Designing a nanobody against a fish galectin

The target was a galectin, or possibly one domain of it, from the fish group Percomorphaceae. Galectins are a family of sugar-binding proteins.

Target sequence: MELEMKNVHLRVGDRLKVKGEIMHDAERFQIDLGSGADDLGLHFNPRFHDDDDGAVLVCNSKTDGSWGDEKREIHNPLQRGTDVKLVLKLVGDMFEVELPNGQEVQFPNRHNMDVISYIKIVGDFNLTSFKIC

Starting nanobody: QVQLVESGGGLVQAGGSLRLSCAASGFTVSSDSMHWYRQAPGKEREWVAAISSSDGTTHYADSVKGRFTISRDNAKNTVYLQMNSLKPEDTAVYYCNVLLIESLDDDDDYWGQGTQVTVSS

Backbone model:
């Protein structure tokens, strides 16, 4: 699936709440937060069959269309074929992604953003709810 | 049922200190990230501080770093905001907040009623 939203206003301390079903045969999906498709503060990319790490959570940034240095979290608590809630936040100098089972992934705010105006959700995920709160 | 009750607000002179409390019921304060927000009259809500559920890592808005400290007491199921070196621009209603990650229901985002903090010059 693919959802692309422009001209949103996710401020420091706001929460992006995402609910949906991870497909039974999912390979990957991503949630991108930034100012445009070529400028991402956070690219959050759960993978279920990564060539190197299998089930892994991959985070990156994108600057003028170029990827930054990847951060990998080897413990992926997300399971194919399940309904999940994910909460993404900008908390000053960090992005935080809150996951089921109390796990959190942190990624540095490399662009020093104070507002997110662009959101993209794409991949092997059936979105059922999307809310900025 | 989930409930958050803030207390500890009041009138204080610039340079003074206050400690806010957020008493929680219906969930355990260590099981989800807890937040403080504030809202001054005529302004939008502003995020102030967070304490992470898993490791207790704390985060602060730039405007309060070094002056405010968020903490929790799991035995009392209570979150605190210690506010030092207060400035007139800290004047606001302060709100405690939790968003329950394990709830798939739409009613998962809880706010207290707020406590007024007024800092006089």
């Amino acid at each position: 699936m693919e959802l692309e939203m422009k001209n949103v206003h996710l401020r420091v301390g706001d929460r992006l709440k995402v609910k949906g079903e991870i497909m039974h045969d999912a390979e990957r999906f991503q949630i991108d937060l930034g100012s445009g498709a070529d400028d991402l503060g956070l690219h959050f990319n759960p993978r279920f069959h990564d060539d190197d790490d299998g089930a892994v959570l991959v985070c990156n940034s994108k600057t003028d269309g170029s990827w930054g240095d990847e951060k990998r979290e080897i413990h992926n608590p997300l399971q194919r074929g399940t309904d999940v809630k994910l909460v993404l936040k900008l908390v000053g100098d960090m992005f935080e992604v809150e996951l089921p089972n109390g796990q959190e992934v942190q990624f540095p705010n490399r662009h020093n953003m104070d507002v997110i105006s662009y959101i993209k959700i794409v991949g092997d995920f059936n979105l059922t709810s999307f809310k900025i709160c | 049922q989930v409930q958050l009750v803030e207390s500890g607000g009041g009138l204080v002179q610039a340079g003074g200190s206050l400690r806010l409390s957020c008493a929680a019921s219906g969930f355990t304060v260590s099981s989800d990230s807890m937040h403080w927000y504030r809202q001054a009259p005529g302004k939008e809500r502003e995020w102030v501080a967070a304490i992470s559920s898993s490791d207790g890592t704390t985060h602060y808005a730039d405007s309060v770093k070094g002056r405010f400290t968020i903490s929790r007491d799991n035995a009392k199921n209570t979150v605190y905001l210690q506010m030092n070196s207060l400035k007139p621009e800290d004047t606001a209603v302060y709100y405690c907040n939790v968003l329950l990650i394990e709830s798939l229901d739409d009613d998962d985002d809880y706010w207290g009623q707020g406590t007024q903090v007024t800092v006089s010059s």

The site lay mostly on beta strands. It included basic residues (Arg11, Arg15, Lys17, Lys19, Lys85, Lys89), acidic ones (Glu96, Glu98, Glu104) and nonpolar ones (Val12, Val87, Val91, Met94). The nanobody met it with its three binding loops, CDR1 to CDR3, and part of its framework. Numbering runs sequentially along each chain rather than following an antibody scheme.

Every structure and outcome here was computed, and nothing was measured. Each step mutated the running best, initially the starting nanobody, and was compared with it.

Step 1. Mutating aspartate 106 to threonine and aspartate 109 to threonine, both in CDR3, was predicted to be strongly deleterious. Asp106 had formed a salt bridge with the target's Lys19, and Asp109 another with its Arg15. The variant could not be placed reliably on the target and was dropped. Threonine carries no charge, so losing these attractions was a likely cause, though the two mutations could not be judged separately.

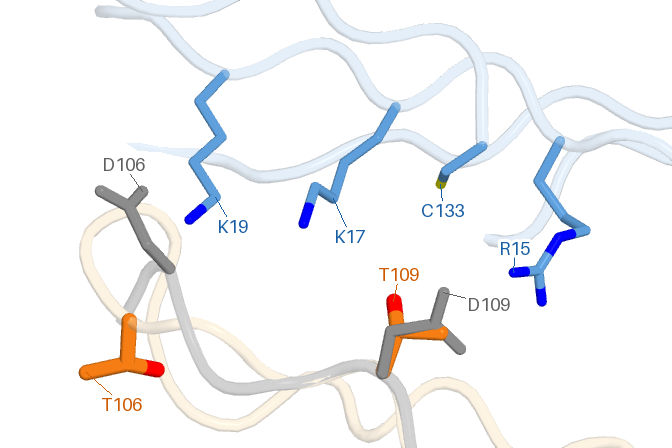
Threonines 106 and 109 laid onto the earlier pose, with old side chains gray, new ones orange and the target's Arg15, Lys17 and Lys19 blue. In every panel, a dashed line is a polar contact in that particular model; the text counts only contacts that most of the models share.

Step 2. In CDR2, serine 54 to alanine and aspartate 55 to serine were together predicted to be beneficial. Ser54 had only grazed the target's Gly102 and Glu104, and Asp55 had no lasting contact. Now Ala54 rested against Glu104, while Ser55 hydrogen-bonded to it through both backbone and side chain. The nanobody's Ser33 and Ser52 lost their own bonds to that glutamate. Replacing a negative charge with a hydrogen-bond donor plausibly suited this acidic patch, and the pair entered the running best.

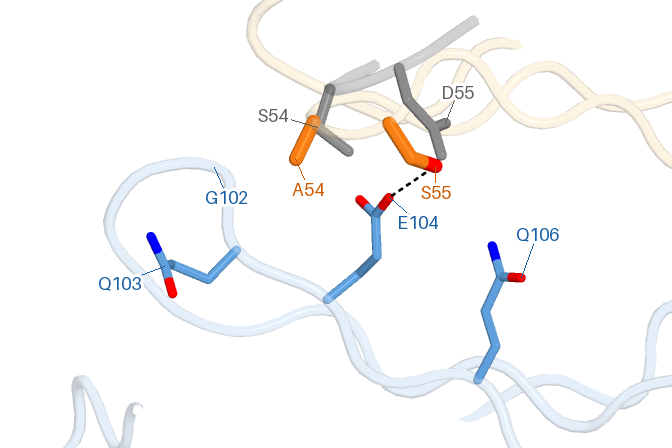
Serine 54 to alanine and aspartate 55 to serine, beside the target's Gly102 and Glu104.

Step 3. Aspartate 108 to tyrosine, in CDR3, was predicted to be strongly deleterious. Asp108 had lain against the target's Lys17 and made salt bridges with both Lys17 and Lys85. With tyrosine there, no dependable pose emerged, so the running best stayed. A bulky, neutral ring was probably a poor substitute for a small carboxylate shared by two lysines.

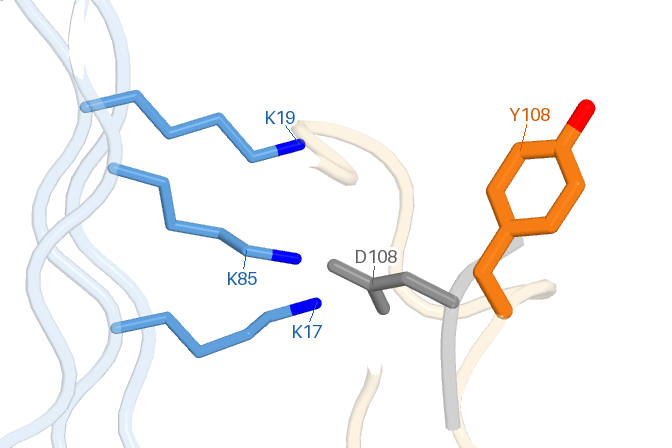
Aspartate 108 to tyrosine laid onto the earlier pose, with the target's Lys17, Lys19 and Lys85.

Step 4. Serine 33 to asparagine in CDR1, combined with aspartate 108 to tyrosine, was predicted to be highly deleterious. Ser33 had been hydrogen-bonding to the target's Glu96 and Glu98, and Asp108 had held its two lysines. The variant had no convincing placement and was discarded. Since Tyr108 alone had done similar damage, this showed only that Asn33 did not rescue it.

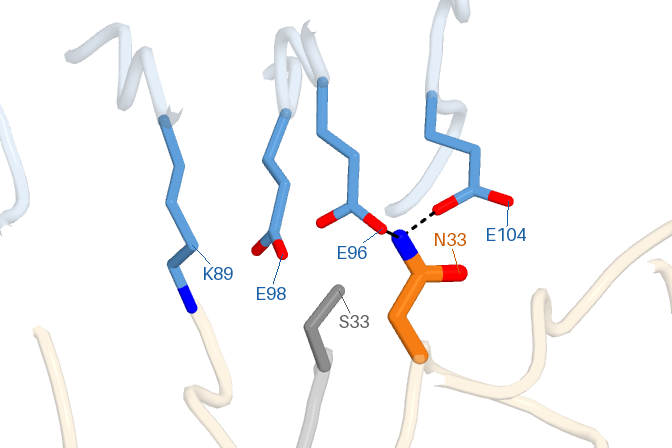
Serine 33 to asparagine, with the target's Lys89, Glu96, Glu98 and Glu104.

Step 5. Next came serine 53 to aspartate in CDR2 and aspartate 109 to tyrosine in CDR3, with a strongly deleterious predicted effect. Ser53 had hydrogen-bonded to the target's Glu104, and Asp109 had paired with Arg15. The new complex was too uncertain to interpret and was not kept. Either mutation could have been responsible, as one put a negative charge near a glutamate and the other took one away from an arginine.

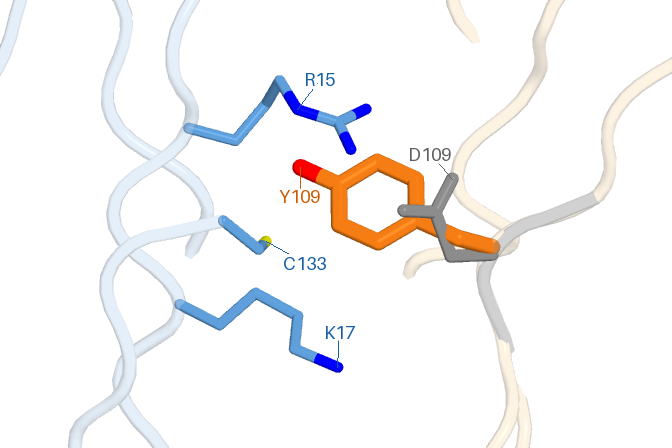
Aspartate 109 to tyrosine laid onto the earlier pose, with the target's Arg15 and Lys17.

Step 6. Serine 103 to alanine and aspartate 105 to glutamate, both in CDR3, were predicted to be very deleterious as a pair. The original residues had used their backbones to hydrogen-bond to the target, Ser103 to Lys85 and Asp105 to Lys19. No trustworthy pose remained, and both mutations were dropped. The contacts did not explain this, since the new residues had the same backbone groups, but the loop's shape may have depended on the old side chains.

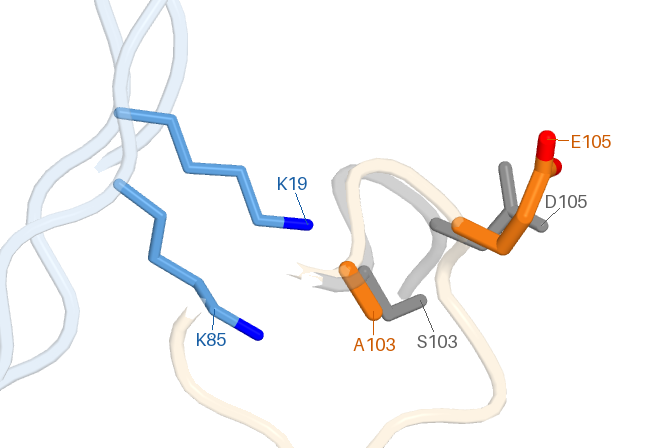
Alanine 103 and glutamate 105 laid onto the earlier pose, with the target's Lys19 and Lys85.

Step 7. Changing threonine 57 to methionine in CDR2 and leucine 99 to tyrosine in CDR3 was predicted to be strongly deleterious. Thr57 had merely brushed the target's Gln106, whereas Leu99 had nestled against Arg15 and Lys17. The variant found no clear position and was set aside. Both replacements were larger, so crowding at either site was possible.

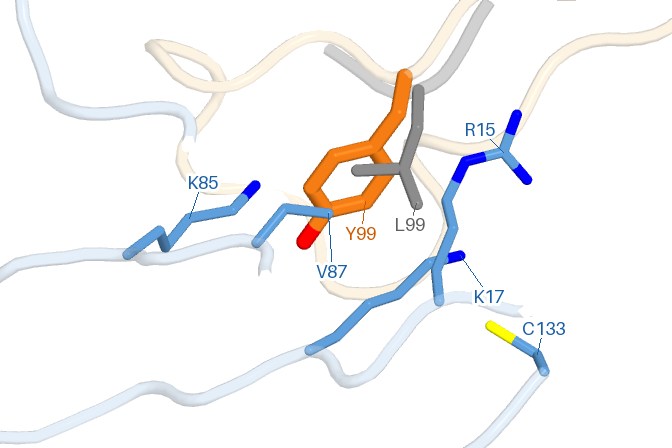
Leucine 99 to tyrosine, with the target's Arg15, Lys17, Lys85 and Val87.

Step 8. Changing serine 53 to glycine in CDR2 and leucine 99 to isoleucine in CDR3 was predicted to be beneficial. Gly53 used its backbone to bond to the target's Glu104, replacing the serine's hydrogen bond. Ile99 kept leucine's contacts with Arg15 and Lys17 and also reached Val87, although the nanobody's Ile101 lost touch with the target's Leu99. Arginine and lysine have long carbon stems that can support a nonpolar neighbor, and isoleucine's branching may have fitted them better. Neither mutation could take sole credit, and both joined the running best.

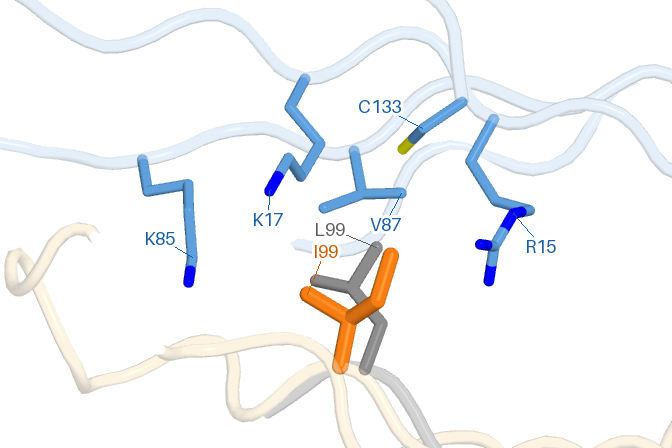
Leucine 99 to isoleucine, with the target's Arg15, Lys17, Lys85 and Val87.

Step 9. For leucine 100 to methionine with aspartate 109 to valine, both in CDR3, the prediction was strongly deleterious. Leu100 had made a backbone hydrogen bond to the target's Lys85, and Asp109 its salt bridge to Arg15. The variant lacked a credible pose and was abandoned. Every replacement of Asp109 had now fared badly, which suggested that its charge mattered, but each had come with a second mutation.

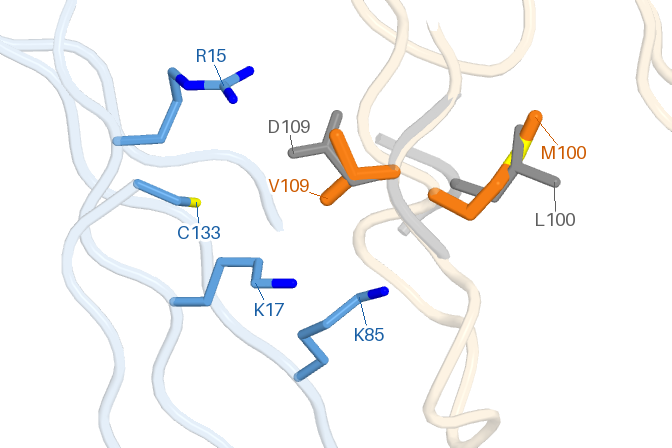
Methionine 100 and valine 109 laid onto the earlier pose, with the target's Arg15, Lys17 and Lys85.

Step 10. Glycine 53 to asparagine, in CDR2, was predicted to be neutral. Asn53 gave up the backbone bond to the target's Glu104 and only skimmed Glu98, Gly102, Gln103 and Glu104. Elsewhere, the nanobody's His59 gained a hydrogen bond to Glu96, perhaps offsetting the loss. The position evidently had room for a side chain, but the running best kept glycine.

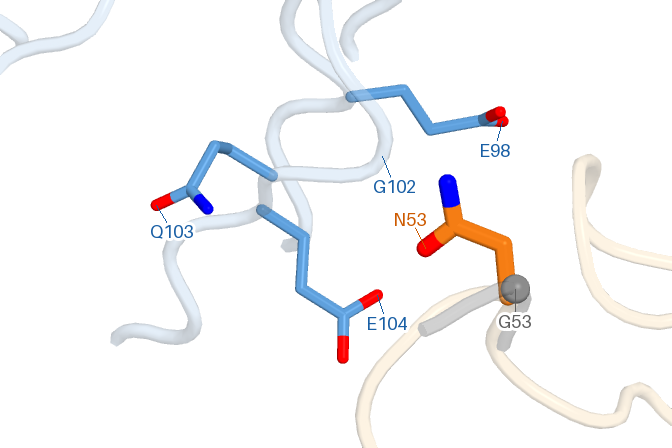
Glycine 53 to asparagine, with the target's Glu98, Gly102, Gln103 and Glu104.

Step 11. Aspartate 32 to threonine, in CDR1, was predicted to be beneficial. Asp32 had sat close to the target's Glu98, putting two negative charges together. Thr32 formed a hydrogen bond with that glutamate instead. The gain belonged to this single mutation and most likely came from turning a repulsion into an attraction. The variant became the running best.

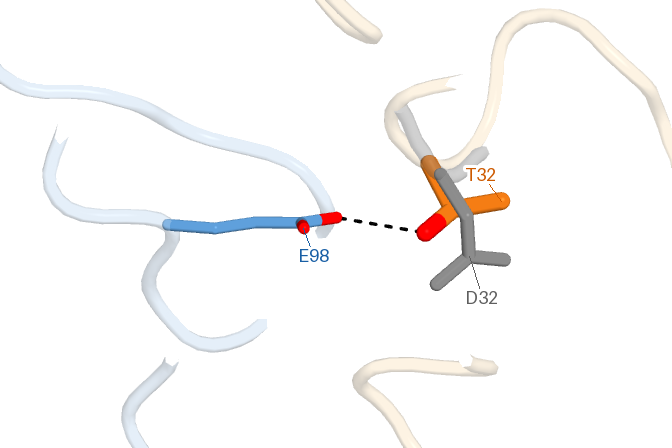
Aspartate 32 to threonine, beside the target's Glu98.

Step 12. Two CDR3 mutations, isoleucine 99 to asparagine and glutamate 102 to phenylalanine, were predicted to be deleterious together. Asn99 left the target's Arg15 and Lys17, bonding to Lys89 and touching Glu98 instead. Phe102 made no stable contact, whereas Glu102 had bonded to the backbone of the target's Asn101. The nanobody's Ser33 also traded bonds to Lys89 and Glu98 for bonds to Glu104 and Gln106, and its His35 came away from Lys89. These changes suggested a shifted, less favorable fit, and the pair was not kept.

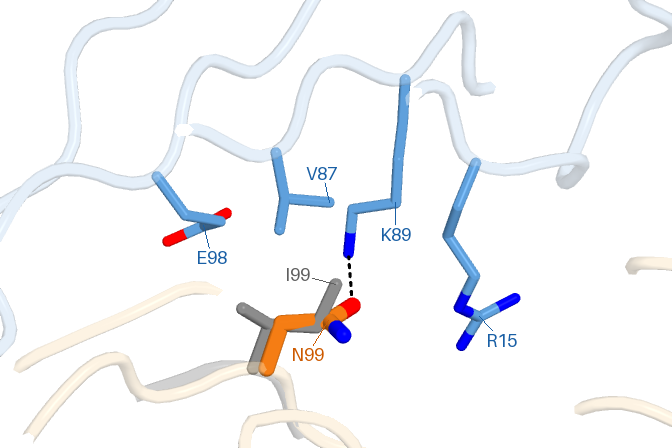
Isoleucine 99 to asparagine, with the old binder laid onto the new pose beside the target's Arg15, Val87, Lys89 and Glu98.

Step 13. Glycine 53 to leucine plus threonine 57 to serine, both in CDR2, was predicted to be deleterious. Leu53 kept the backbone bond to the target's Glu104 and pressed against Glu98, Gly102, Gln103 and Glu104. Ser57 hydrogen-bonded to Gln106, which Thr57 had rested on. In CDR1, however, Thr32 lost its bond to Glu98, while Ser33 lost Glu96 and switched from a backbone to a side-chain bond with Glu98. The added CDR2 contacts may have come at CDR1's expense. The running best was unchanged.

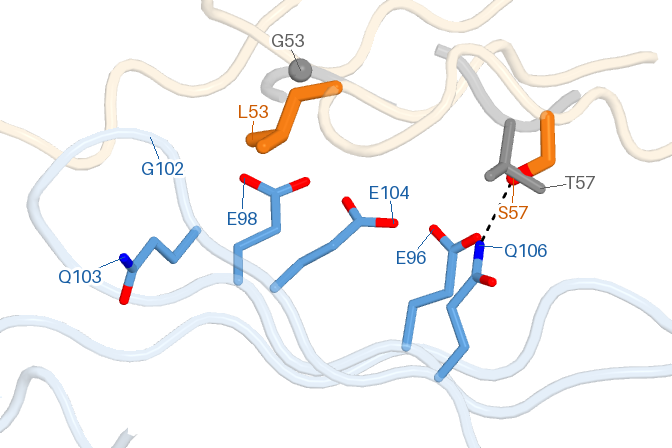
Glycine 53 to leucine and threonine 57 to serine, with the target's Glu96, Glu98, Glu104 and Gln106.

Step 14. Leucine 100 to glutamine, in CDR3, was predicted to be strongly deleterious. Leu100 had engaged the target only through its backbone bond to Lys85, yet the variant had no reliable pose and was dropped. That contact could not account for the result. Leucine's side chain may have braced the loop, a role that would also fit the outcome with methionine in step 9.

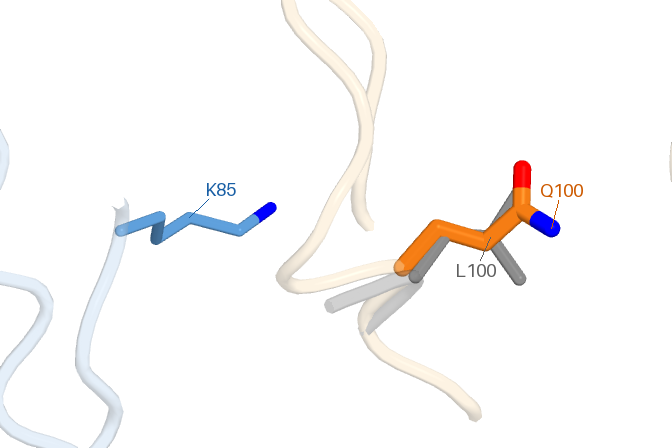
Leucine 100 to glutamine laid onto the earlier pose, beside the target's Lys85.

Step 15. Asparagine 97 to tryptophan and aspartate 106 to glutamate, both in CDR3, were predicted to be highly deleterious. Asn97 had hydrogen-bonded to the target's Arg15, while Asp106 by now only grazed Lys17 and Lys19. The variant could not be positioned with any certainty and was discarded. Tryptophan's bulk beside Arg15 seemed the likelier cause, but neither mutation was tried alone.

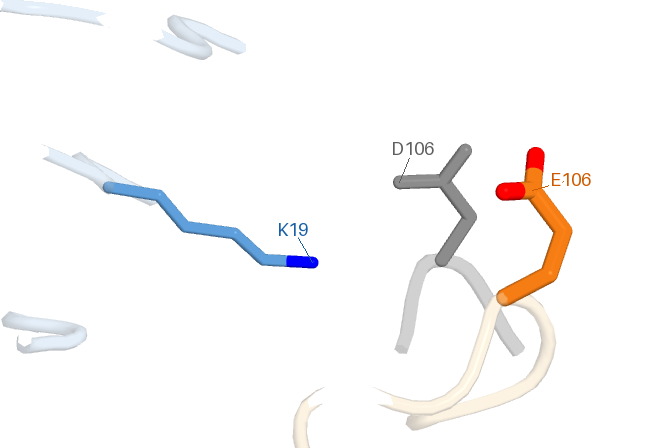
Aspartate 106 to glutamate laid onto the earlier pose, beside the target's Lys19.

The best design overall came from step 11 and carried Thr32, Gly53, Ala54, Ser55 and Ile99. Together these mutations were predicted to be strongly beneficial relative to the start, and the interface was modelled with confidence.

Final nanobody: QVQLVESGGGLVQAGGSLRLSCAASGFTVSSTSMHWYRQAPGKEREWVAAISGASGTTHYADSVKGRFTISRDNAKNTVYLQMNSLKPEDTAVYYCNVILIESLDDDDDYWGQGTQVTVSS

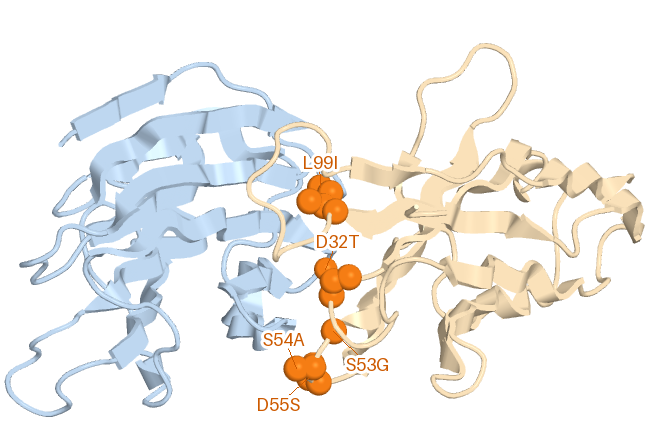
The final complex, with the target pale blue, the nanobody pale orange and the side chains that differ from the start as orange spheres.

For this galectin, the predictions favored a binder that matched the local charge. Opposite the target's basic strands, that meant aspartates in CDR3: most clearly Asp108 for Lys17 and Lys85, and probably Asp109 for Arg15. Opposite Glu96, Glu98 and Glu104, it meant small, uncharged residues bonding through hydroxyls or backbone, as Thr32, Ser33 and positions 52 to 55 did.

The favored design also had aliphatic side chains at its center, with Ile99 on Arg15 and Lys17, and Ile101 on Lys85 and Val87. Asn97 bonded to Arg15, and the backbone of positions 100 and 103 to 105 held Lys85 and Lys19. Several unmutated residues completed the interface, including Tyr37, Trp47 and His59 around the target's Val12, Gly13, Val91 and Met94, and Glu44 and Lys65 paired with its Arg11 and Asp93.

The predictions argued against acidic residues facing the glutamates, removing CDR3's salt bridges and replacing Leu100. New aromatic residues in CDR3 also fared poorly, though only Tyr108 was tried alone.